The target is a STAS/SEC14 domain-containing protein from Bacteroidota.

Target sequence: MNLYKNEFKNFDGMIYLNDEKVCIIYLKQKTTAYIAVEGFVDSATVRKLMMKTVELCSKMNVKSLLVDSSKLEVLRDEDVKWILQEVYPRFKLLPLKKIAYIKPGNTFGEISMKKLIPKNTSREFKQFSCIEEAEKWTYKSFNKINSSL

Starting binder: MTPKERNREDGARWAIGAARRALRDGNRKIMEAAASAFNRAIATLPPSVRRRQIGRFRRVYRRFLRS

Folding the sequences together gives this model.
């Protein structure tokens, strides 16, 4: 993925993974991991993305995850199943509070990502049509409780 | 063929598979989505590979139009 053209080039972010079709950027000031996936990705690539995301979220005590699937064409069904079975239980063990999905702009990508939203109505998972709304929702939890109590 | 070239051709093959499923199911919405995905997948293929994949997709799509 070409990070020079990435919308996050103005953030002071750490590049944790940068491959042709996937990337991970750690946004320290927001305690947020941004991950992106685009096009037709093979199983090795998407599984590497997800395990590296778990690794980052553990290492840096990440609070929020932005999943930018806006340019995703499709995920293979076996990879969707693998993510639900192997990755999501690991996310539950982390202090990760919010996951925002940015919806693909095409039918098969949208179907793939819909399968990754569990049937539960957990407020930890929310889907958006644009990155601006996803960021707004993700960052609003930075309001602090008054410590005088 | 390099792994990168195989991966790009895999997208075209996946889209043809989706079109074949849409043909079996009579699903116009999915067929049009498969055509769009196919066009994006072939955009970076070498000309000879692209022509071959276009021929494969057209055969499925023509059957759909007749059904």
């Amino acid at each position: 993925m070409n990070l020079y053209k990435n919308e996050f080039k103005n953030f002071d972010g750490m590049i944790y993974l940068n491959d042709e079709k996937v990337c991970i950027i750690y946004l320290k000031q927001k305690t947020t991991a941004y991950i992106a996936v685009e096009g037709f990705v093979d199983s090795a690539t998407v599984r590497k993305l997800m395990m590296k995301t778990v690794e980052l979220c553990s290492k840096m005590n990440v609070k929020s995850l932005l999943v930018d699937s806006s340019k995703l064409e499709v995920l293979r069904d076996e990879d969707v199943k693998w993510i639900l079975q192997e990755v999501y239980p690991r996310f539950k063990l982390l202090p990760l509070k919010k996951i925002a999905y940015i919806k693909p702009g095409n039918t098969f990508g949208e179907i793939s990502m819909k399968k990754l939203i569990p049937k539960n109505t957990s407020r930890e998972f929310k889907q958006f049509s644009c990155i601006e709304e996803a960021e707004k929702w993700t960052y609003k939890s930075f309001n602090k409780i008054n410590s005088s109590l | 063929m390099t792994p990168k070239e195989r991966n790009r051709e895999d997208g075209a093959r996946w889209a043809i598979g989706a079109a074949r499923r849409a043909l079996r199911d009579g699903n116009r919405k999915i067929m049009e989505a498969a055509a769009s995905a196919f066009n994006r997948a072939i955009a970076t293929l070498p000309p000879s590979v692209r022509r071959r994949q276009i021929g494969r997709f057209r055969r499925v799509y023509r059957r759909f139009l007749r059904s």

Every structure and effect on binding described here is a computational prediction rather than a measurement.

The first candidate makes four substitutions in the binder: D10S on helix 1, and I30T, A33M and R40K on helix 2. In the starting design, D10 grazes target R76, I30 rests against target F108, A33 meets target T107 and F108, and R40 forms a salt bridge with target E73. With these changes, the binder is expected to bind far less tightly. It has no reliable placement on the target. A polar threonine and a longer methionine may disturb the fit around F108, but no single change can be blamed. The starting design remains the parent, the best design so far and the basis for the next candidate.

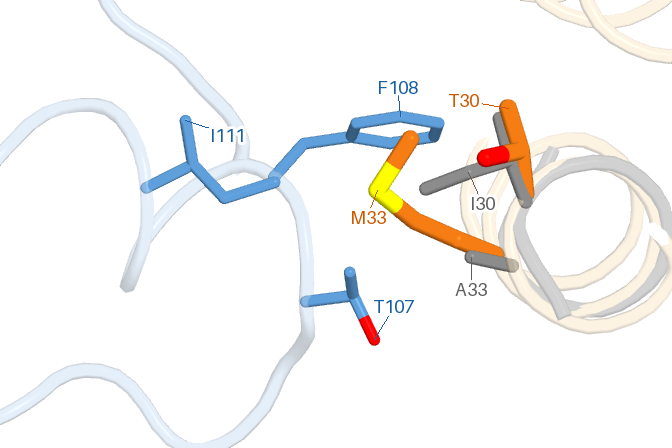
Binder A33M and I30T, overlaid on the parent's pose near target T107, F108 and I111, with old side chains gray, new ones orange and target residues blue. The close-ups each come from a single predicted structure, whose polar contacts are dashed; the text counts only contacts that most of the models share.

Next come G11F on helix 1 and I54L on helix 3. G11 only brushes target F40, and I54 makes no lasting target contact. In the presence of these substitutions, predicted binding appears greatly enhanced. The new phenylalanine lies against target F40, V41, V74 and R76. Binder N7 also gains a hydrogen bond to target R76, while binder R8 and R40 settle against target F40. The ring probably fills space that glycine leaves empty, although its effect is not separated from that of I54L. This candidate becomes the parent.

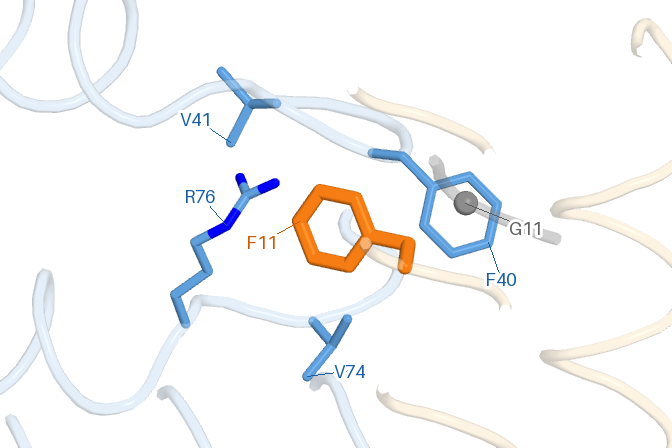
Binder G11F among target F40, V41, V74 and R76.

I30L and A41Y alter helix 2 residues that touch target F108 and F40, respectively. This pair is computed to underperform the parent by a wide margin and is set aside. No dependable binding arrangement emerges. Tyrosine may be too large for the alanine's place, though the altered branching at binder position 30 could also matter.

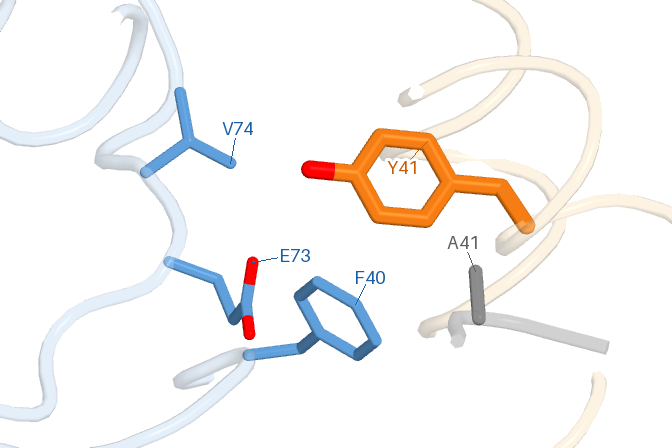
Binder A41Y near target F40, E73 and V74.

A33V and A41L enlarge two binder alanines, the first against target T107 and F108, the second against target F40. As a result, much predicted affinity is lost, and the parent stays. Both new side chains keep their partners, but binder R8 and R40 no longer lie against target F40, and R40 also loses its packing with target E73. The added bulk plausibly holds neighboring residues away from the surface.

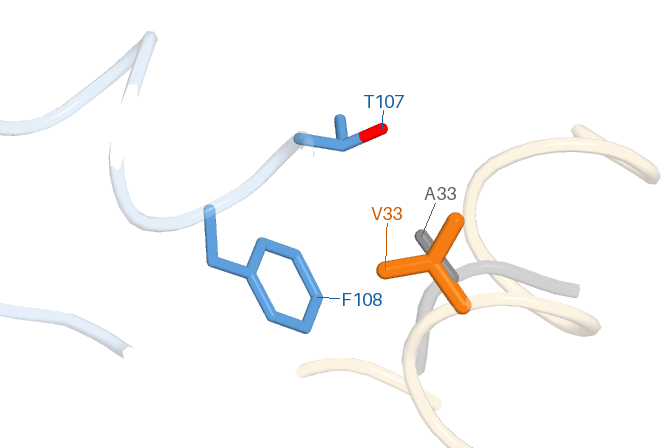
Binder A33V beside target T107 and F108.

The next candidate combines R8D with A37Q. Binder R8 leans on target F40, close to the like charge of target K21, and A37 contacts target F108. The variant is predicted to bind far less avidly than the parent and is dropped. The binder adopts a different pose, with Q37 against target L93 and D8 lacking a stable partner. Any relief of charge repulsion seems outweighed by losing the arginine's packing, by placing a polar amide at a hydrophobic contact, or by both.

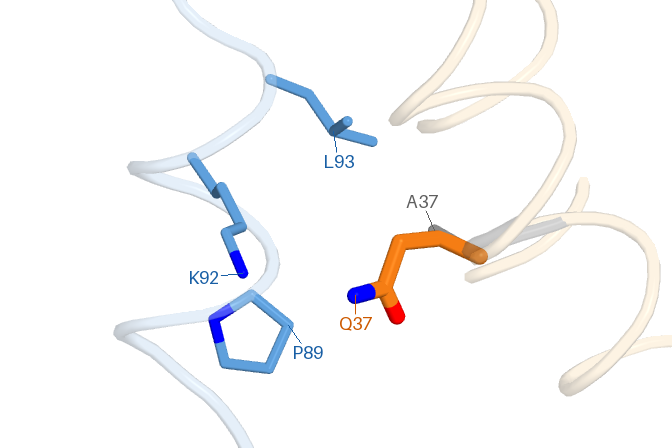
Binder A37Q near target P89, K92 and L93, with the parent overlaid on the candidate's pose.

F11I replaces the binder ring that touches target F40, V41, V74 and R76, while R40E replaces the arginine that meets target F40 and pairs with target E73. With both, the binder is expected to bind much less tightly, so neither is kept. Its position on the target is uncertain. Glutamate would be likely to repel E73, and branched isoleucine may be a poor stand-in for a flat ring.

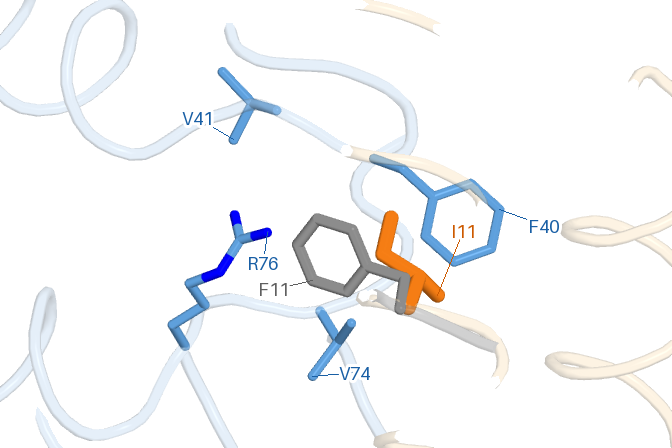
Binder F11I, overlaid on the parent's pose among target F40, V41, V74 and R76.

K4R, D10E, R13E and E32R all exchange charged residues. In the parent, K4 forms a salt bridge with target E20 and D10 with target R76, while R13 and E32 have no regular target partner. In the presence of these substitutions, modelled binding appears enhanced. R4 and E10 preserve both bridges, and the two charge reversals still make no persistent contact. Longer side chains may reach their partners more comfortably, but the contacts do not explain the gain. All four substitutions pass into the new parent.

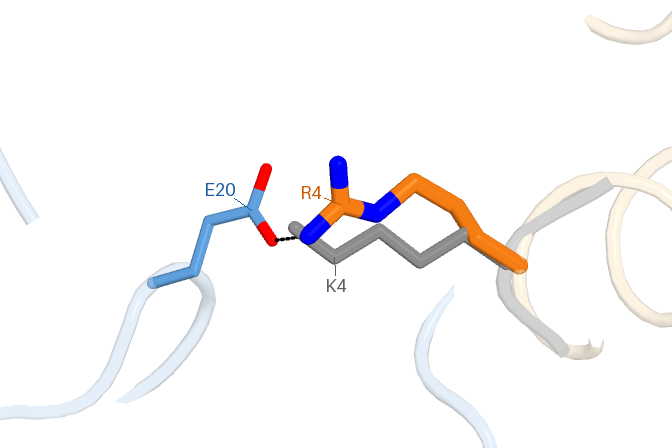
Binder K4R beside target E20.

Now consider R8K, K29Q, A37G and R40K. Both binder arginines lie against target F40, with R40 also bridging to target E73; K29 skims target T107, and A37 touches target F108. This set is predicted to fall far short of the parent and is discarded. The binder sits differently, and none of the new residues holds a target contact. Lysine retains the charge but lacks arginine's flat guanidinium group, which may matter beside an aromatic ring. Glycine may also loosen helix 2.

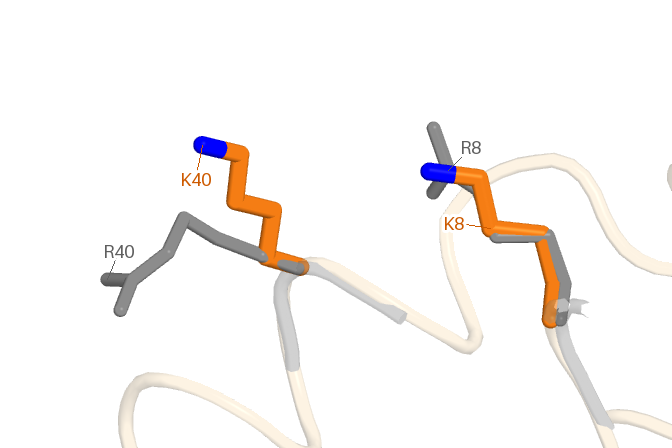
Binder R40K and R8K, with the parent overlaid on the candidate's pose.

A37F and R40Y put aromatic rings where the binder's alanine meets target F108 and its arginine meets target F40 and E73. As a result, computed affinity drops sharply, and the parent is retained. The candidate finds no convincing pose. Tyrosine cannot reproduce the salt bridge, and phenylalanine may be too bulky or rigid for binder position 37.

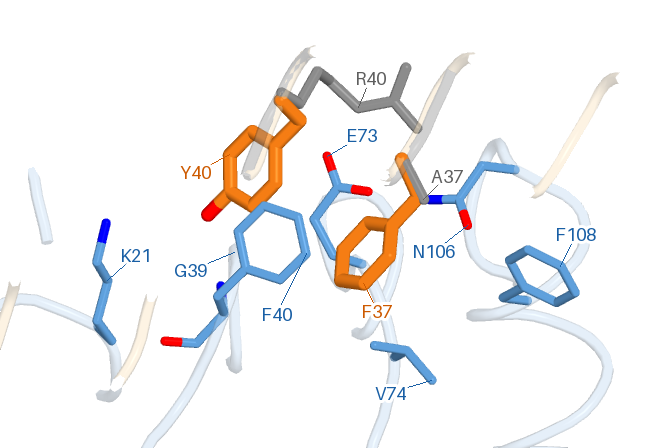
Binder R40Y and A37F, overlaid on the parent's pose near target F40, E73, V74 and F108.

Another candidate pairs F11H with A37L. In the current parent, F11 contacts target F40, V74 and R76, and A37 contacts target F108. This variant is predicted to bind more avidly than the parent. H11 keeps a ring against target F40 and R76 and adds a hydrogen bond to R76, while L37 reaches across target F40, E73 and F108. Binder W14 gains packing against R76, although binder N7 loses its hydrogen bond there. A polar ring may suit the target arginine, and leucine seems to link the two target phenylalanines. Either could account for the gain, and both are carried forward.

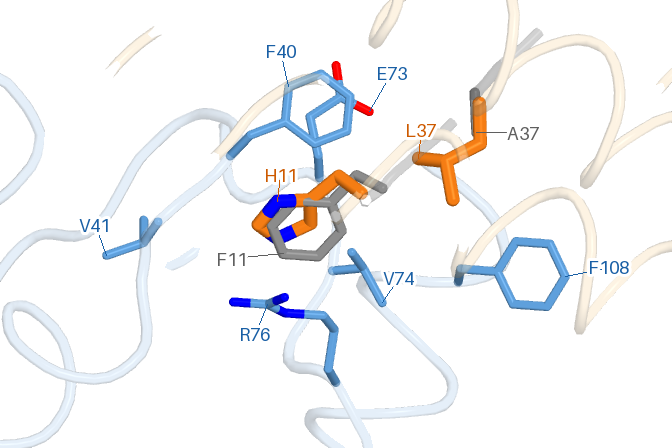
Binder F11H and A37L among target F40, E73, R76 and F108.

A34Y changes a binder alanine facing target F108, and R40K changes the arginine against target F40 and E73. With this pair, the binder is expected to bind far less tightly, leaving the parent in place. Y34 still touches F108, but binder W14 and A18 lose that contact, and binder A33 loses target T107. K40 keeps the salt bridge and its contact with F40 but loses packing against E73, while binder L37 picks up target V74. The tyrosine may wedge its neighbors away from F108, so a preserved contact need not mean a preserved fit.

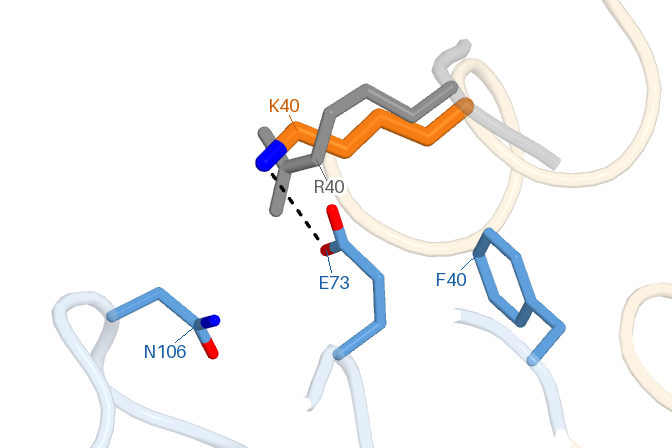
Binder R40K near target F40, E73 and N106.

R8W, E10Y, H11Y and A41V arrive together. Binder R8, H11 and A41 all touch target F40, while E10 forms a salt bridge and H11 a hydrogen bond with target R76. In the presence of the four substitutions, predicted binding appears diminished, and the parent stands. Yet the new contacts look attractive: W8 and V41 meet target F40, Y10 lies against target R76 and hydrogen bonds to target E78, and Y11 hydrogen bonds to R76 and the backbone of target V41. Binder N7 also regains its bond to R76. These gains perhaps fail to repay the lost salt bridge and the lost packing of binder W14 on R76 and binder L37 on target E73.

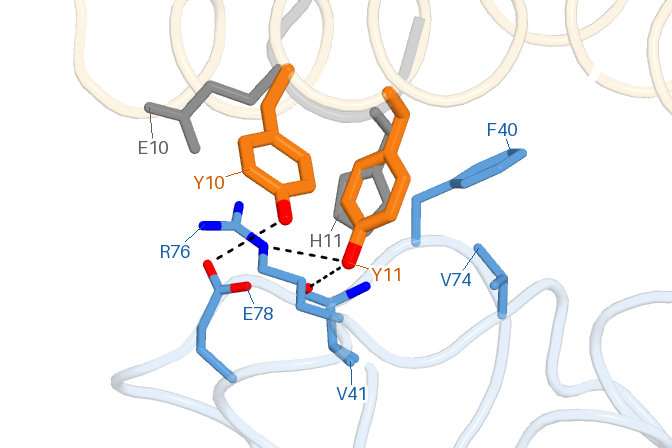
Binder H11Y and E10Y among target F40, V41, V74, R76 and E78.

H11Q and L37I replace the histidine against target F40 and R76 and the leucine spanning target F40, E73 and F108. The pair is computed to underperform the parent badly and is not adopted. No trustworthy pose is found. Glutamine can hydrogen bond but has no ring, and isoleucine branches closer to the backbone than leucine, so shape may matter at one or both sites.

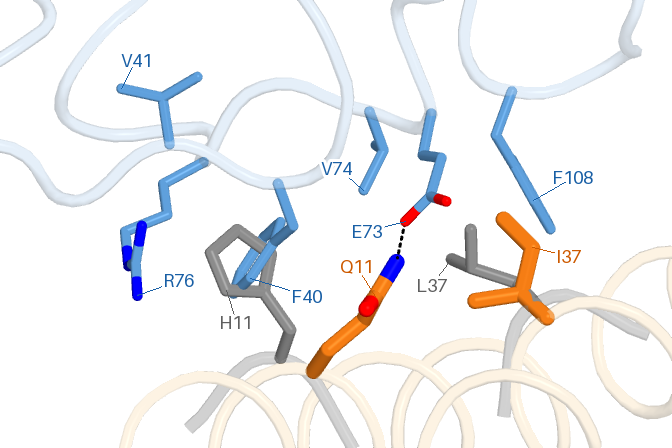
Binder H11Q and L37I near target F40, E73, R76 and F108.

R4Q and R8S remove two arginines from helix 1, the first paired with target E20 and the second resting on target F40 near K21. As a result, a large amount of predicted affinity is lost, and the parent is unchanged. Q4 only grazes E20, and S8 has no consistent target contact. Giving up a salt bridge along with packing against F40 is the likely cost.

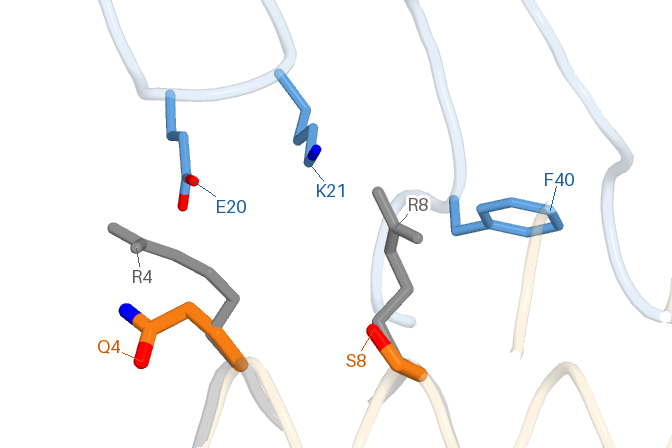
Binder R4Q and R8S near target E20, K21 and F40.

N7D, H11T, L37F and A41F change four binder residues around target F40. N7 hydrogen bonds to its backbone and touches target D42, while the other three pack against F40. The variant is predicted to bind much less avidly than the parent and is passed over. It cannot be placed with confidence. Aspartate lacks asparagine's side-chain hydrogen bond donor and may repel D42, threonine removes a ring, and two phenylalanines may crowd the site.

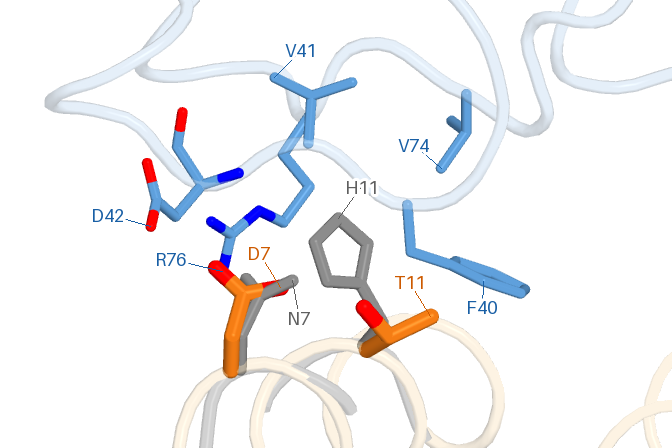
Binder N7D and H11T, overlaid on the parent's pose near target F40, D42 and R76.

R8K and A41G each trim a binder side chain that touches target F40. With them, the binder is expected to bind far less tightly, so the parent is kept. Neither new residue maintains a target contact. Binder H11 also gives up target R76 and meets target E73, while binder N7 gains packing on F40 and a hydrogen bond to R76. The original side chains may help hold this whole region in register, though their roles are not separated here.

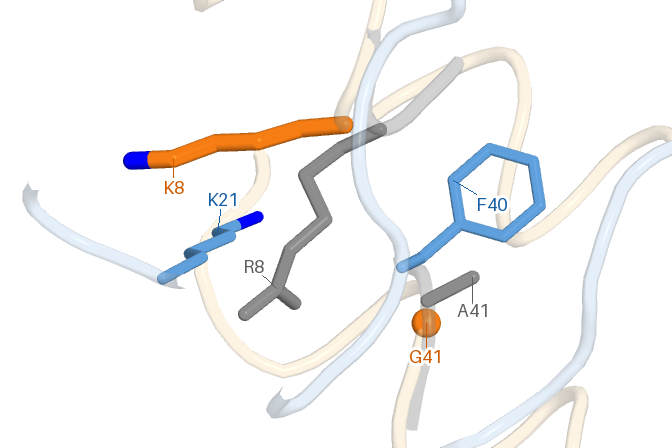
Binder R8K and A41G near target K21 and F40.

The best design overall is the candidate that introduces F11H and A37L. Relative to the start, it carries K4R, D10E, G11H, R13E, E32R, A37L and I54L. It is predicted to bind far better, with a confidently modelled interface.

Final binder: MTPRERNREEHAEWAIGAARRALRDGNRKIMRAAASLFNRAIATLPPSVRRRQLGRFRRVYRRFLRS

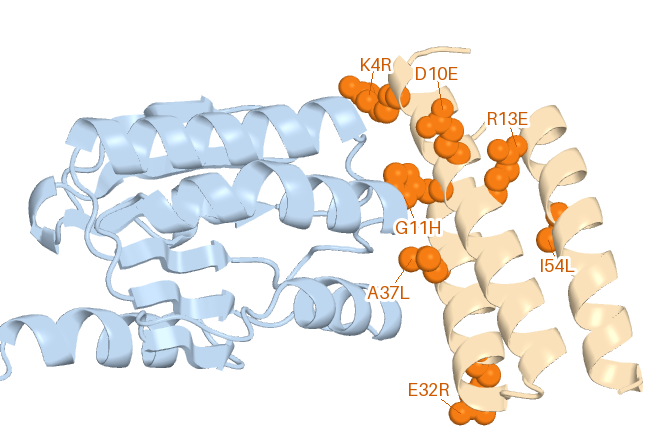
The final complex, with the target pale blue, the binder pale orange and side chains that differ from the start shown as orange spheres.

The predictions favor a binder whose first two helices fit closely around target F40 and F108. Around F108, the binder uses the large ring of W14, the hydrophobic I30 and small alanines at 18, 33 and 34. Around F40, it uses N7 for a backbone hydrogen bond, arginines at 8 and 40 for packing, and alanine at 41. Binder position 11 fares best with histidine or phenylalanine, rings that reach both target F40 and R76, and leucine at 37 connects the two patches. Salt bridges complete the interface, from binder R4, E10 and R40 to target E20, R76 and E73, respectively.

The predictions disfavor enlarging binder positions 33, 34 and 41, placing glycine at 37 or 41, and using an aromatic, polar or beta-branched residue at 37. They also disfavor losing the ring at 11, removing salt bridges, and replacing R8 or R40, even with lysine. Because every candidate changes several residues at once, these preferences are inferences from combinations. Together they point to complementary charges around a snug hydrophobic core, where added bulk helps only if there is room for it.